User: What surface does a binder have to cover on the MDMPI C-terminal domain-containing protein from an unclassified Streptomyces? I am starting from a nanobody, with both chains numbered sequentially.

Target: MALPAPWPHEPARIGLHAAEGESWVLDLTASGSRVLDGRPETATGLHGPASDLLLTLHGRLSADSLRIQGDRAVLENLLSWPHLD

Starting nanobody: QVQLVESGGGVVQPGRSLRLSCAASGSLSSFNSIGWYRQAPGKQRELVASILIYLDLKNYADSVKGRFTISRDNSKNTMYLQMNSLKPEDTAVYYCYATRTRRSSLSDVDYIDYWGQGTQVTVSS

Modelled complex:
């Protein structure tokens, strides 16, 4: 059974806020990474249609159409995480 | 070279179940995302279910939520789609896919898709 890769940066929480009303929190740590149902407010977040959020996380869409909340460098770390050989 | 091979398709009656498998020639953990698309006759290929590998984040099309479950076994380099409570509208060719991506900024993203050959699922009485 495979485990998710450990997060290679400072621990972070990133909010994902769908225009349709749903929200999630990505909880990123070296010991494990999880998706939480959104309760805590986060300093860093992405806002936009749910489909655009999904496509951006999967690396199929640029983040240009999303509203970026907070620290862009944290988001760059997230979105570049799985991409290198 | 990445190769993906689907299996498990067939003809079944409404309400029944099927489990699709997709065997990869390399490690599933090397991909950004993996999942299943389907294409019904005369329609565009549509996403059914996906896993974002590094977060183990699963997503499903609304039409299959609660009925289909995507999973993987990295030790066998195989992913699965468990399809329960099948309906005639689930009739389609099902394709497994895998994506590798490179992103150098929030705006600059490039990706490569790998596709299986497809397996037919037919739900009819």
């Amino acid at each position: 059974m495979a485990l998710p890769a450990p997060w290679p940066h400072e621990p972070a929480r990133i909010g994902l806020h769908a225009a349709e009303g749903e929200s999630w929190v990505l909880d990123l740590t070296a010991s494990g990474s999880r998706v939480l149902d959104g309760r805590p407010e986060t300093a860093t977040g992405l806002h936009g249609p749910a489909s655009d959020l999904l496509l951006t996380l999967h690396g199929r869409l640029s983040a240009d159409s999303l509203r970026i909340q907070g620290d862009r460098a944290v988001l760059e770390n997230l979105l570049s995480w799985p991409h290198l050989d | 070279q990445v190769q993906l091979v689907e299996s498990g398709g067939g003809v079944v009656q409404p309400g029944r179940s099927l489990r699709l498998s997709c065997a990869a020639s390399g490690s599933l953990s090397s991909f950004n995302s993996i999942g299943w698309y389907r294409q019904a006759p005369g329609k565009q290929r549509e996403l059914v279910a996906s896993i974002l590998i590094y977060l183990d984040l699963k997503n499903y099309a609304d039409s299959v939520k609660g009925r289909f479950t995507i999973s993987r076994d990295n030790s066998k380099n195989t992913m699965y789609l468990q399809m329960n409570s099948l309906k005639p509208e689930d009739t389609a060719v099902y394709y497994c896919y895998a994506t590798r991506t490179r992103r150098s900024s929030l705006s600059d993203v490039d990706y490569i898709d790998y596709w299986g050959q497809g397996t037919q699922v037919t739900v009819s009485s």

Model: The site spans helices, the edges of several strands and loops that include both ends of the target chain. The starting nanobody has no confidently modelled position on it. All structures and binding effects here are model predictions, not experimental findings.

User: Categorise the candidate T99L+T101S+S104G+D110T: affinity-enhancing, reducing or neutral?

Model: Affinity-reducing, by prediction. These swaps all lie in CDR3, but neither design docks convincingly, so contacts cannot explain the drop. The start remains the running best.

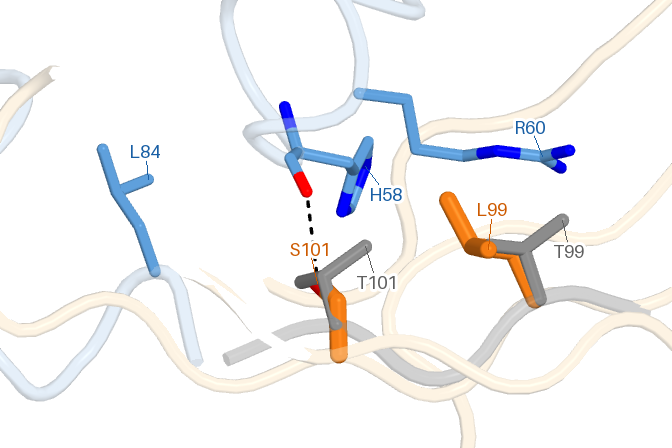
T99L and T101S near target His58, Arg60 and Leu84, with old side chains gray, new ones orange and target residues blue. Throughout, dashed lines are the polar contacts of just the one model drawn; some don't hold up in repeat predictions, and the text doesn't count them.

User: T99H alone: keep or toss?

Model: Toss; predicted binding worsens. With either residue at this CDR3 position the placement is uncertain, leaving no dependable contacts to compare.

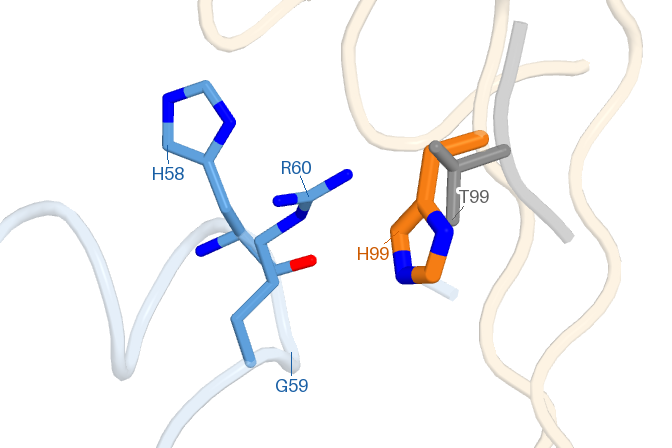
T99H near target His58, Gly59 and Arg60.

User: What happens to binding with Y54L?

Model: It is predicted to improve, making this the running best. The nanobody now settles into a defined position, with its CDR2 Leu54 against target Leu26, Leu78 and Trp81. A compact, nonpolar side chain plausibly suits this greasy patch better than tyrosine.

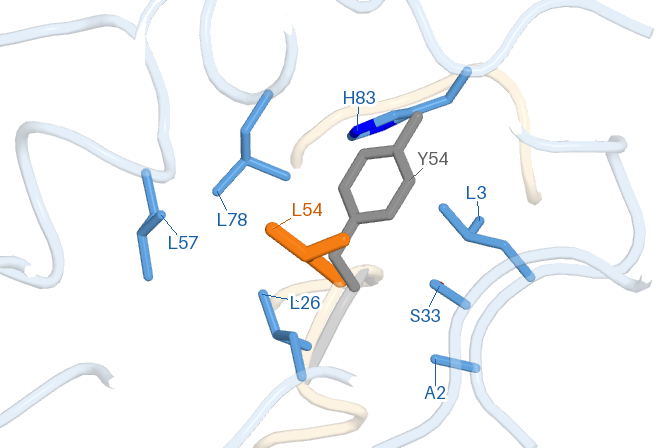
Y54L with target Leu3, Leu26, Leu57 and Leu78.

User: Does N32S hurt or help?

Model: It hurts badly in the prediction, so Asn32 stays. This CDR1 residue hydrogen-bonds to the backbone of target Leu57 and rests against target His58. With serine, the docking becomes unreliable, perhaps because the shorter side chain cannot span the same gap.

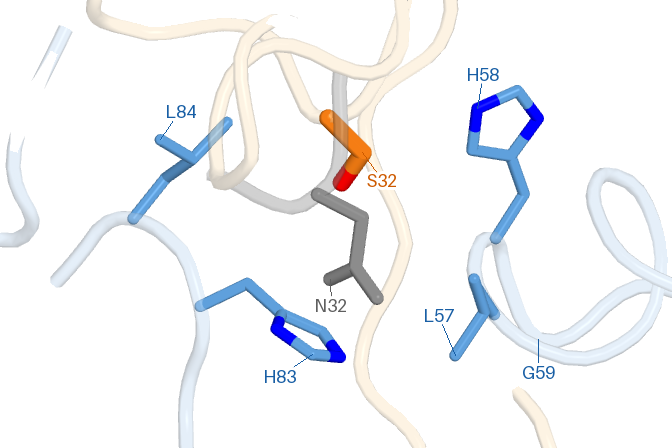
N32S with target Leu57, His58 and Gly59.

User: Is binding enhanced by T99H+R103W+D110T?

Model: Yes, it is predicted to be, and these CDR3 swaps join the running best. Binder Thr99 only grazes target His58 and Arg60, whereas His99 hydrogen-bonds to the His58 backbone. Binder Trp103 gives up arginine's hydrogen bonds to the backbone of target Thr56, Leu61 and Leu79. Its broad ring still covers target Thr56, Gly59 and Leu79, and extends to Ser62, Ala63 and Ser80. Binder position 110 goes from brushing target Gly59 to no lasting contact.

No single swap can take the credit, though T99H's earlier setback shows that a swap can fare differently in new company.

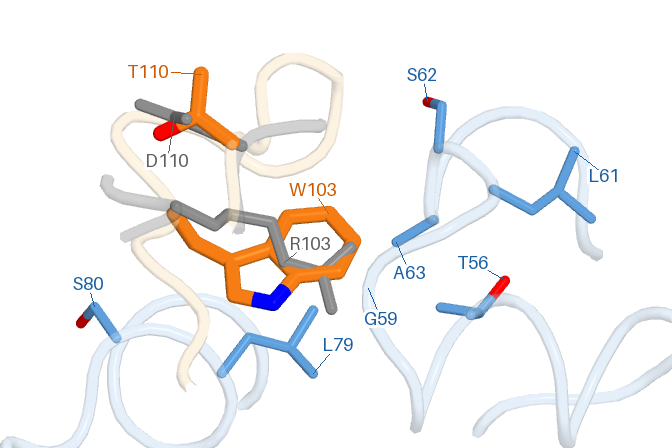
R103W and D110T with target Thr56, Gly59, Ser62 and Leu79.

User: Is F31Q+R100Y+L106R+S107K an improvement?

Model: No, a large predicted regression, and it is dropped. Binder Phe31 in CDR1 and Arg100 in CDR3 hardly reach the target. CDR3's Leu106, however, nestles against target Ala63, Arg72, Leu75 and Glu76, while Ser107 touches target Asp64. The candidate has no reliable placement. Putting a charge into leucine's seat may be responsible, but the swaps cannot be separated.

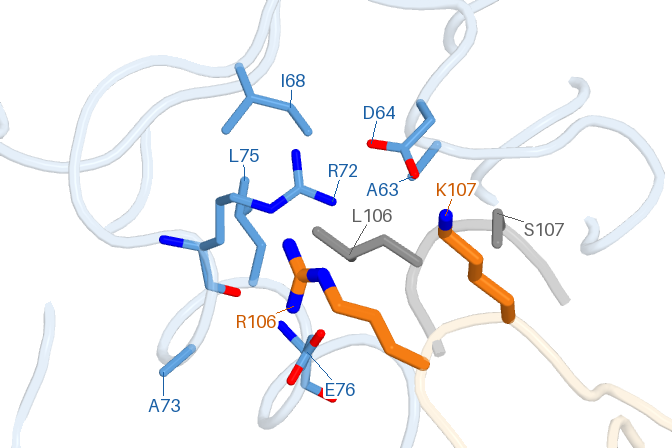
L106R and S107K with target Ala63, Asp64, Arg72 and Glu76.

User: How would you categorise H99L?

Model: Strongly affinity-reducing, as modelled, so His99 stays. Leucine cannot make histidine's side-chain hydrogen bond to the backbone of target His58, and the docking turns uncertain. An earlier design docks with threonine here and no such bond, so the trouble may also be a greasy side chain in polar surroundings.

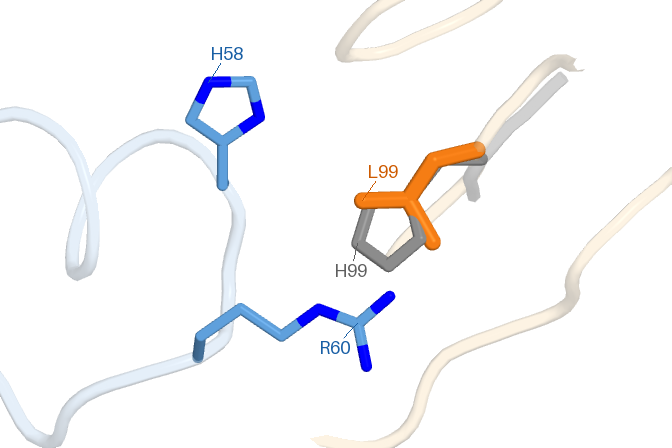
H99L with target His58 and Arg60.

User: Keep or toss S107T?

Model: Toss; predicted binding falls sharply. Binder Ser107 lies against target Asp64, and with threonine no clear binding position emerges. The hydroxyl survives the swap, so the added methyl may crowd the site or bend CDR3 differently.

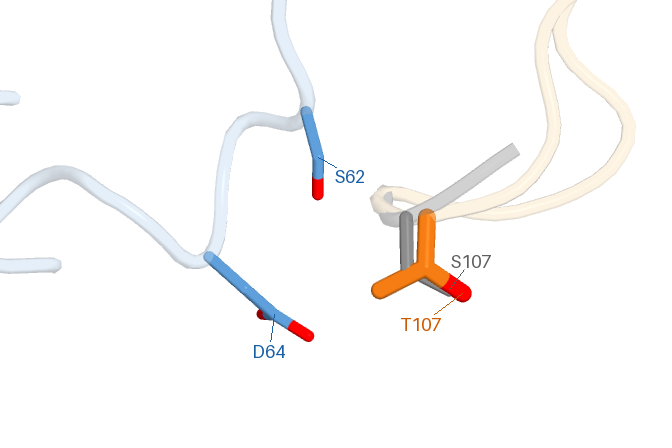
S107T with target Ser62 and Asp64.

User: What happens with S29N+L52I+R100A+L106N?

Model: Binding is expected to deteriorate greatly, leaving the running best unchanged. Binder Ser29 in CDR1 touches target Pro4, Leu52 in CDR2 sits on target Leu57 and His58, and Arg100 skims target Leu84. Binder Leu106 occupies its seat by target Ala63 and Leu75. The candidate no longer docks convincingly. Reshaping one leucine and making the other polar could each cost packing, but neither is isolated.

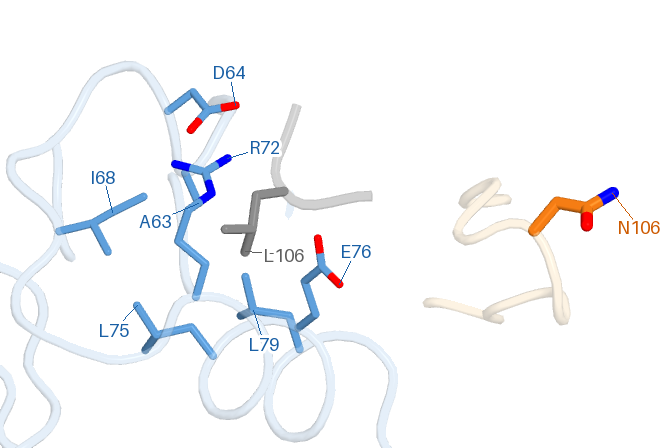
L106N with target Ala63, Arg72, Leu75 and Glu76.

User: Does T101S hurt or help?

Model: It helps, according to the prediction, and enters the running best. Binder Thr101 in CDR3 only brushes target His58 and Gly59, while serine fits against Gly59. Binder His99 gains a hydrogen bond to that glycine's backbone and contact with target Arg60, and Trp103 bonds to the backbone of target Leu79. A few other contacts lapse, but shedding the methyl seems to let the loop sit closer. The first candidate, which includes this swap, is evidently a poor guide to it.

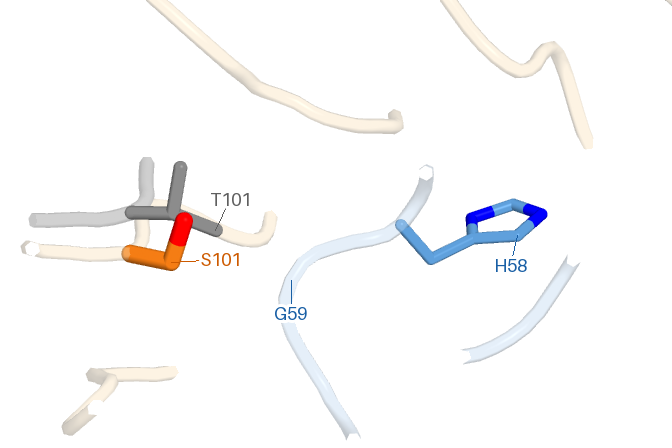
T101S with target His58 and Gly59.

User: Does S107R enhance binding?

Model: No, predicted binding is diminished, and serine stays. In the running best, binder Ser107 hydrogen-bonds to target Asp64. Arginine forms no salt bridge there, bonding only through its backbone to target Ser62. Despite some gains elsewhere, binder Trp103 loses its bond to target Leu79 and its contact with Ser80. Together with the threonine result, this suggests that fit matters more here than opposite charge.

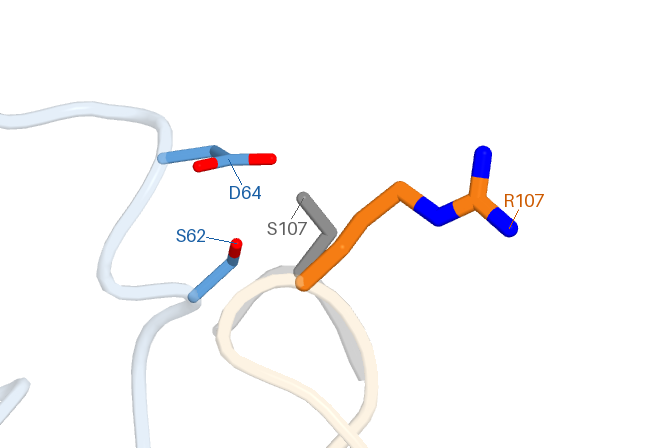
S107R with target Ser62 and Asp64.

User: Is S30M+I53L+D56N+D108R an improvement?

Model: Yes, a predicted improvement, and it becomes the running best. In CDR1, Met30 keeps a backbone hydrogen bond to target His83 but loses serine's contact with Leu84. In CDR2, position 53 still grazes target Ala2 and Leu3, while Asn56 makes fuller contact with Ala2 than aspartate does. CDR3 position 108 stays marginal, beside target Ser62.

Elsewhere, binder Leu54 adds a backbone hydrogen bond to target Ser33 and regains contact with Trp81, and binder Arg100 meets target His83. Removing negative charge might also help near target Asp64 and Asp85, but the gain belongs to the group.

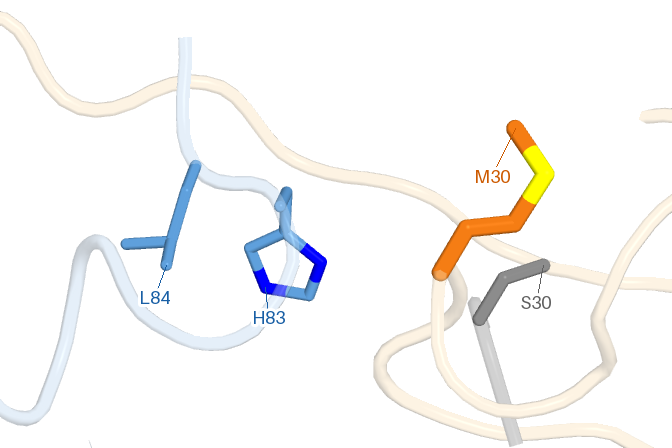
S30M with target His83 and Leu84.

User: Categorise the reversion L54Y.

Model: Affinity-reducing in the prediction, so leucine stays. Binder Tyr54 actually touches more, adding target Leu3, Leu57 and Pro82 and hydrogen-bonding to the backbone of Leu78 and Trp81. It leaves target Leu26, however, and binder Val109 and Tyr111 lose contact with target Leu61 and Arg60, respectively. The larger ring may shift the nanobody at CDR3's expense.

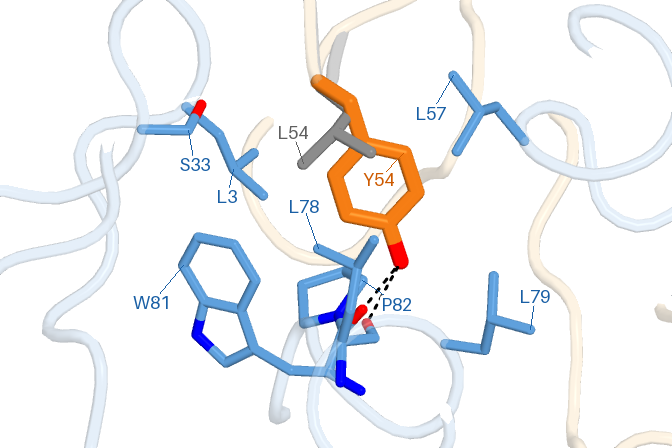
L54Y with target Leu3, Leu57, Leu78, Trp81 and Pro82.

User: L52Y: keep or toss?

Model: Toss; modelled binding is far worse. Binder Leu52 rests on target Leu57 and His58, and with tyrosine the nanobody finds no dependable position. The ring is probably too bulky for that space.

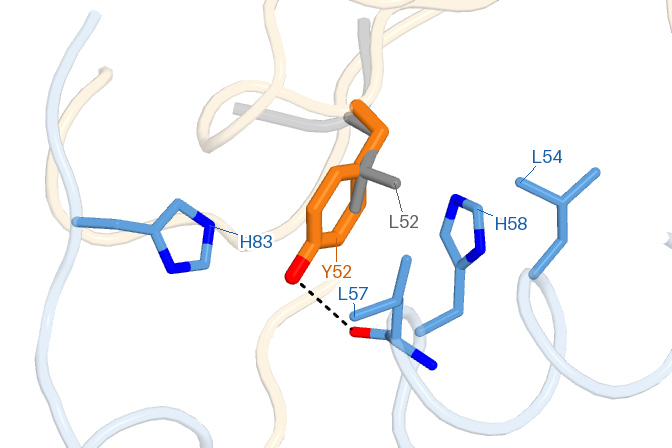
L52Y with target Leu54, Leu57 and His58.

User: What happens with L52V?

Model: Binding is expected to deteriorate greatly, so Leu52 remains. Valine still touches target His58 but no longer reaches target Leu57. CDR2 also rearranges: binder Leu55 trades target Leu16 and Val35 for Leu57, and binder Leu54 loses its bond to target Ser33. With larger and smaller residues both faring poorly, the site appears to need leucine's length and shape.

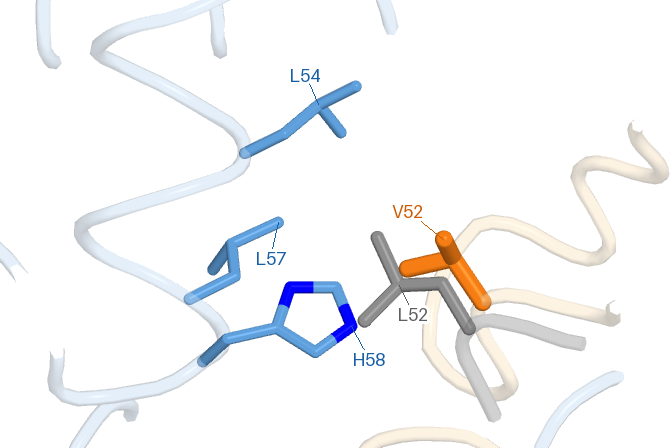
L52V with target Leu54, Leu57 and His58.

User: Does S29G+L106F+S107G hurt or help?

Model: It hurts severely in the prediction and is discarded. Binder Ser29 only skims the target around Pro4, but Leu106 packs by target Ala63 and Leu75, and Ser107 bonds to target Asp64. The candidate cannot be placed with confidence. Phenylalanine may overfill the seat, while the glycines remove hydroxyls and may loosen their loops; their separate effects are unknown.

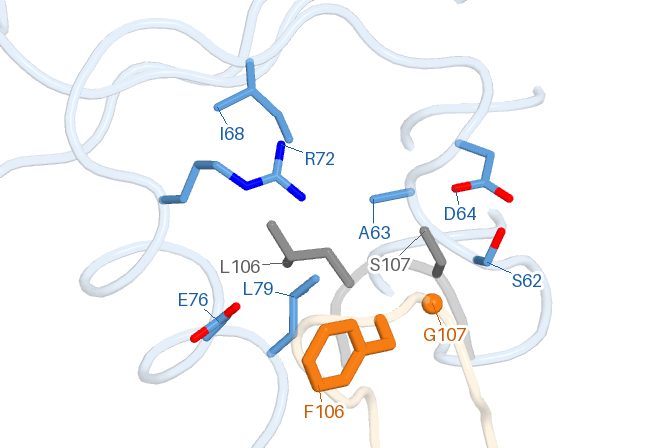
L106F and S107G with target Ala63, Asp64, Arg72 and Glu76.

User: Which design is best overall?

Model: The one carrying S30M+I53L+Y54L+D56N+T99H+T101S+R103W+D108R+D110T. It has a confidently modelled interface and is predicted to bind far better than the start.

Its sequence: QVQLVESGGGVVQPGRSLRLSCAASGSLSMFNSIGWYRQAPGKQRELVASILLLLNLKNYADSVKGRFTISRDNSKNTMYLQMNSLKPEDTAVYYCYAHRSRWSSLSRVTYIDYWGQGTQVTVSS

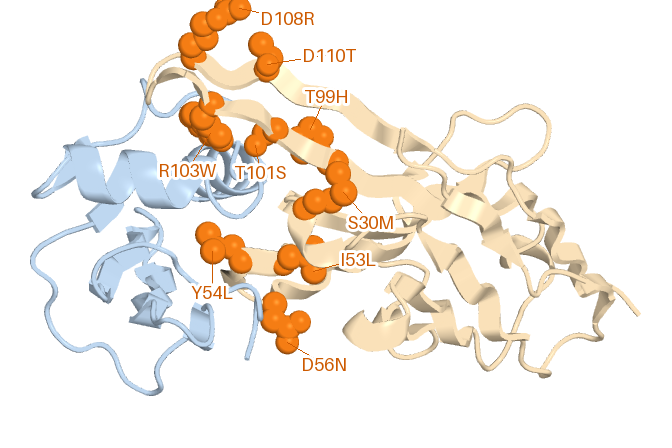
The whole final complex, with the target pale blue, the binder pale orange and side chains that differ from the start as orange spheres.

User: What does this target want from a binder?

Model: The predictions favor leucines in CDR2: position 52 on target Leu57 and His58, and position 54 on target Leu26, Leu78 and Trp81. Binder Leu55, never varied, extends that hydrophobic contact to target Leu16, Trp24 and Val35. In CDR1, they favor Asn32 beside target His58.

In CDR3, they favor polar His99 and small Ser101 along target His58 to Arg60, and Ser107 beside target Asp64. Trp103 lies across target Thr56, Gly59 and Leu79, and Leu106 sits by target Ala63 and Leu75, though neither is varied alone. Binder Arg102 and Asp113, also never varied, add salt bridges to target Asp85 and Arg60, respectively.

The predictions argue against tyrosine at binder position 52 or 54, shorter residues at 32 or 52, leucine at 99, and threonine or arginine at 107. Overall, they favor a close fit over extra bulk or a longer list of contacts.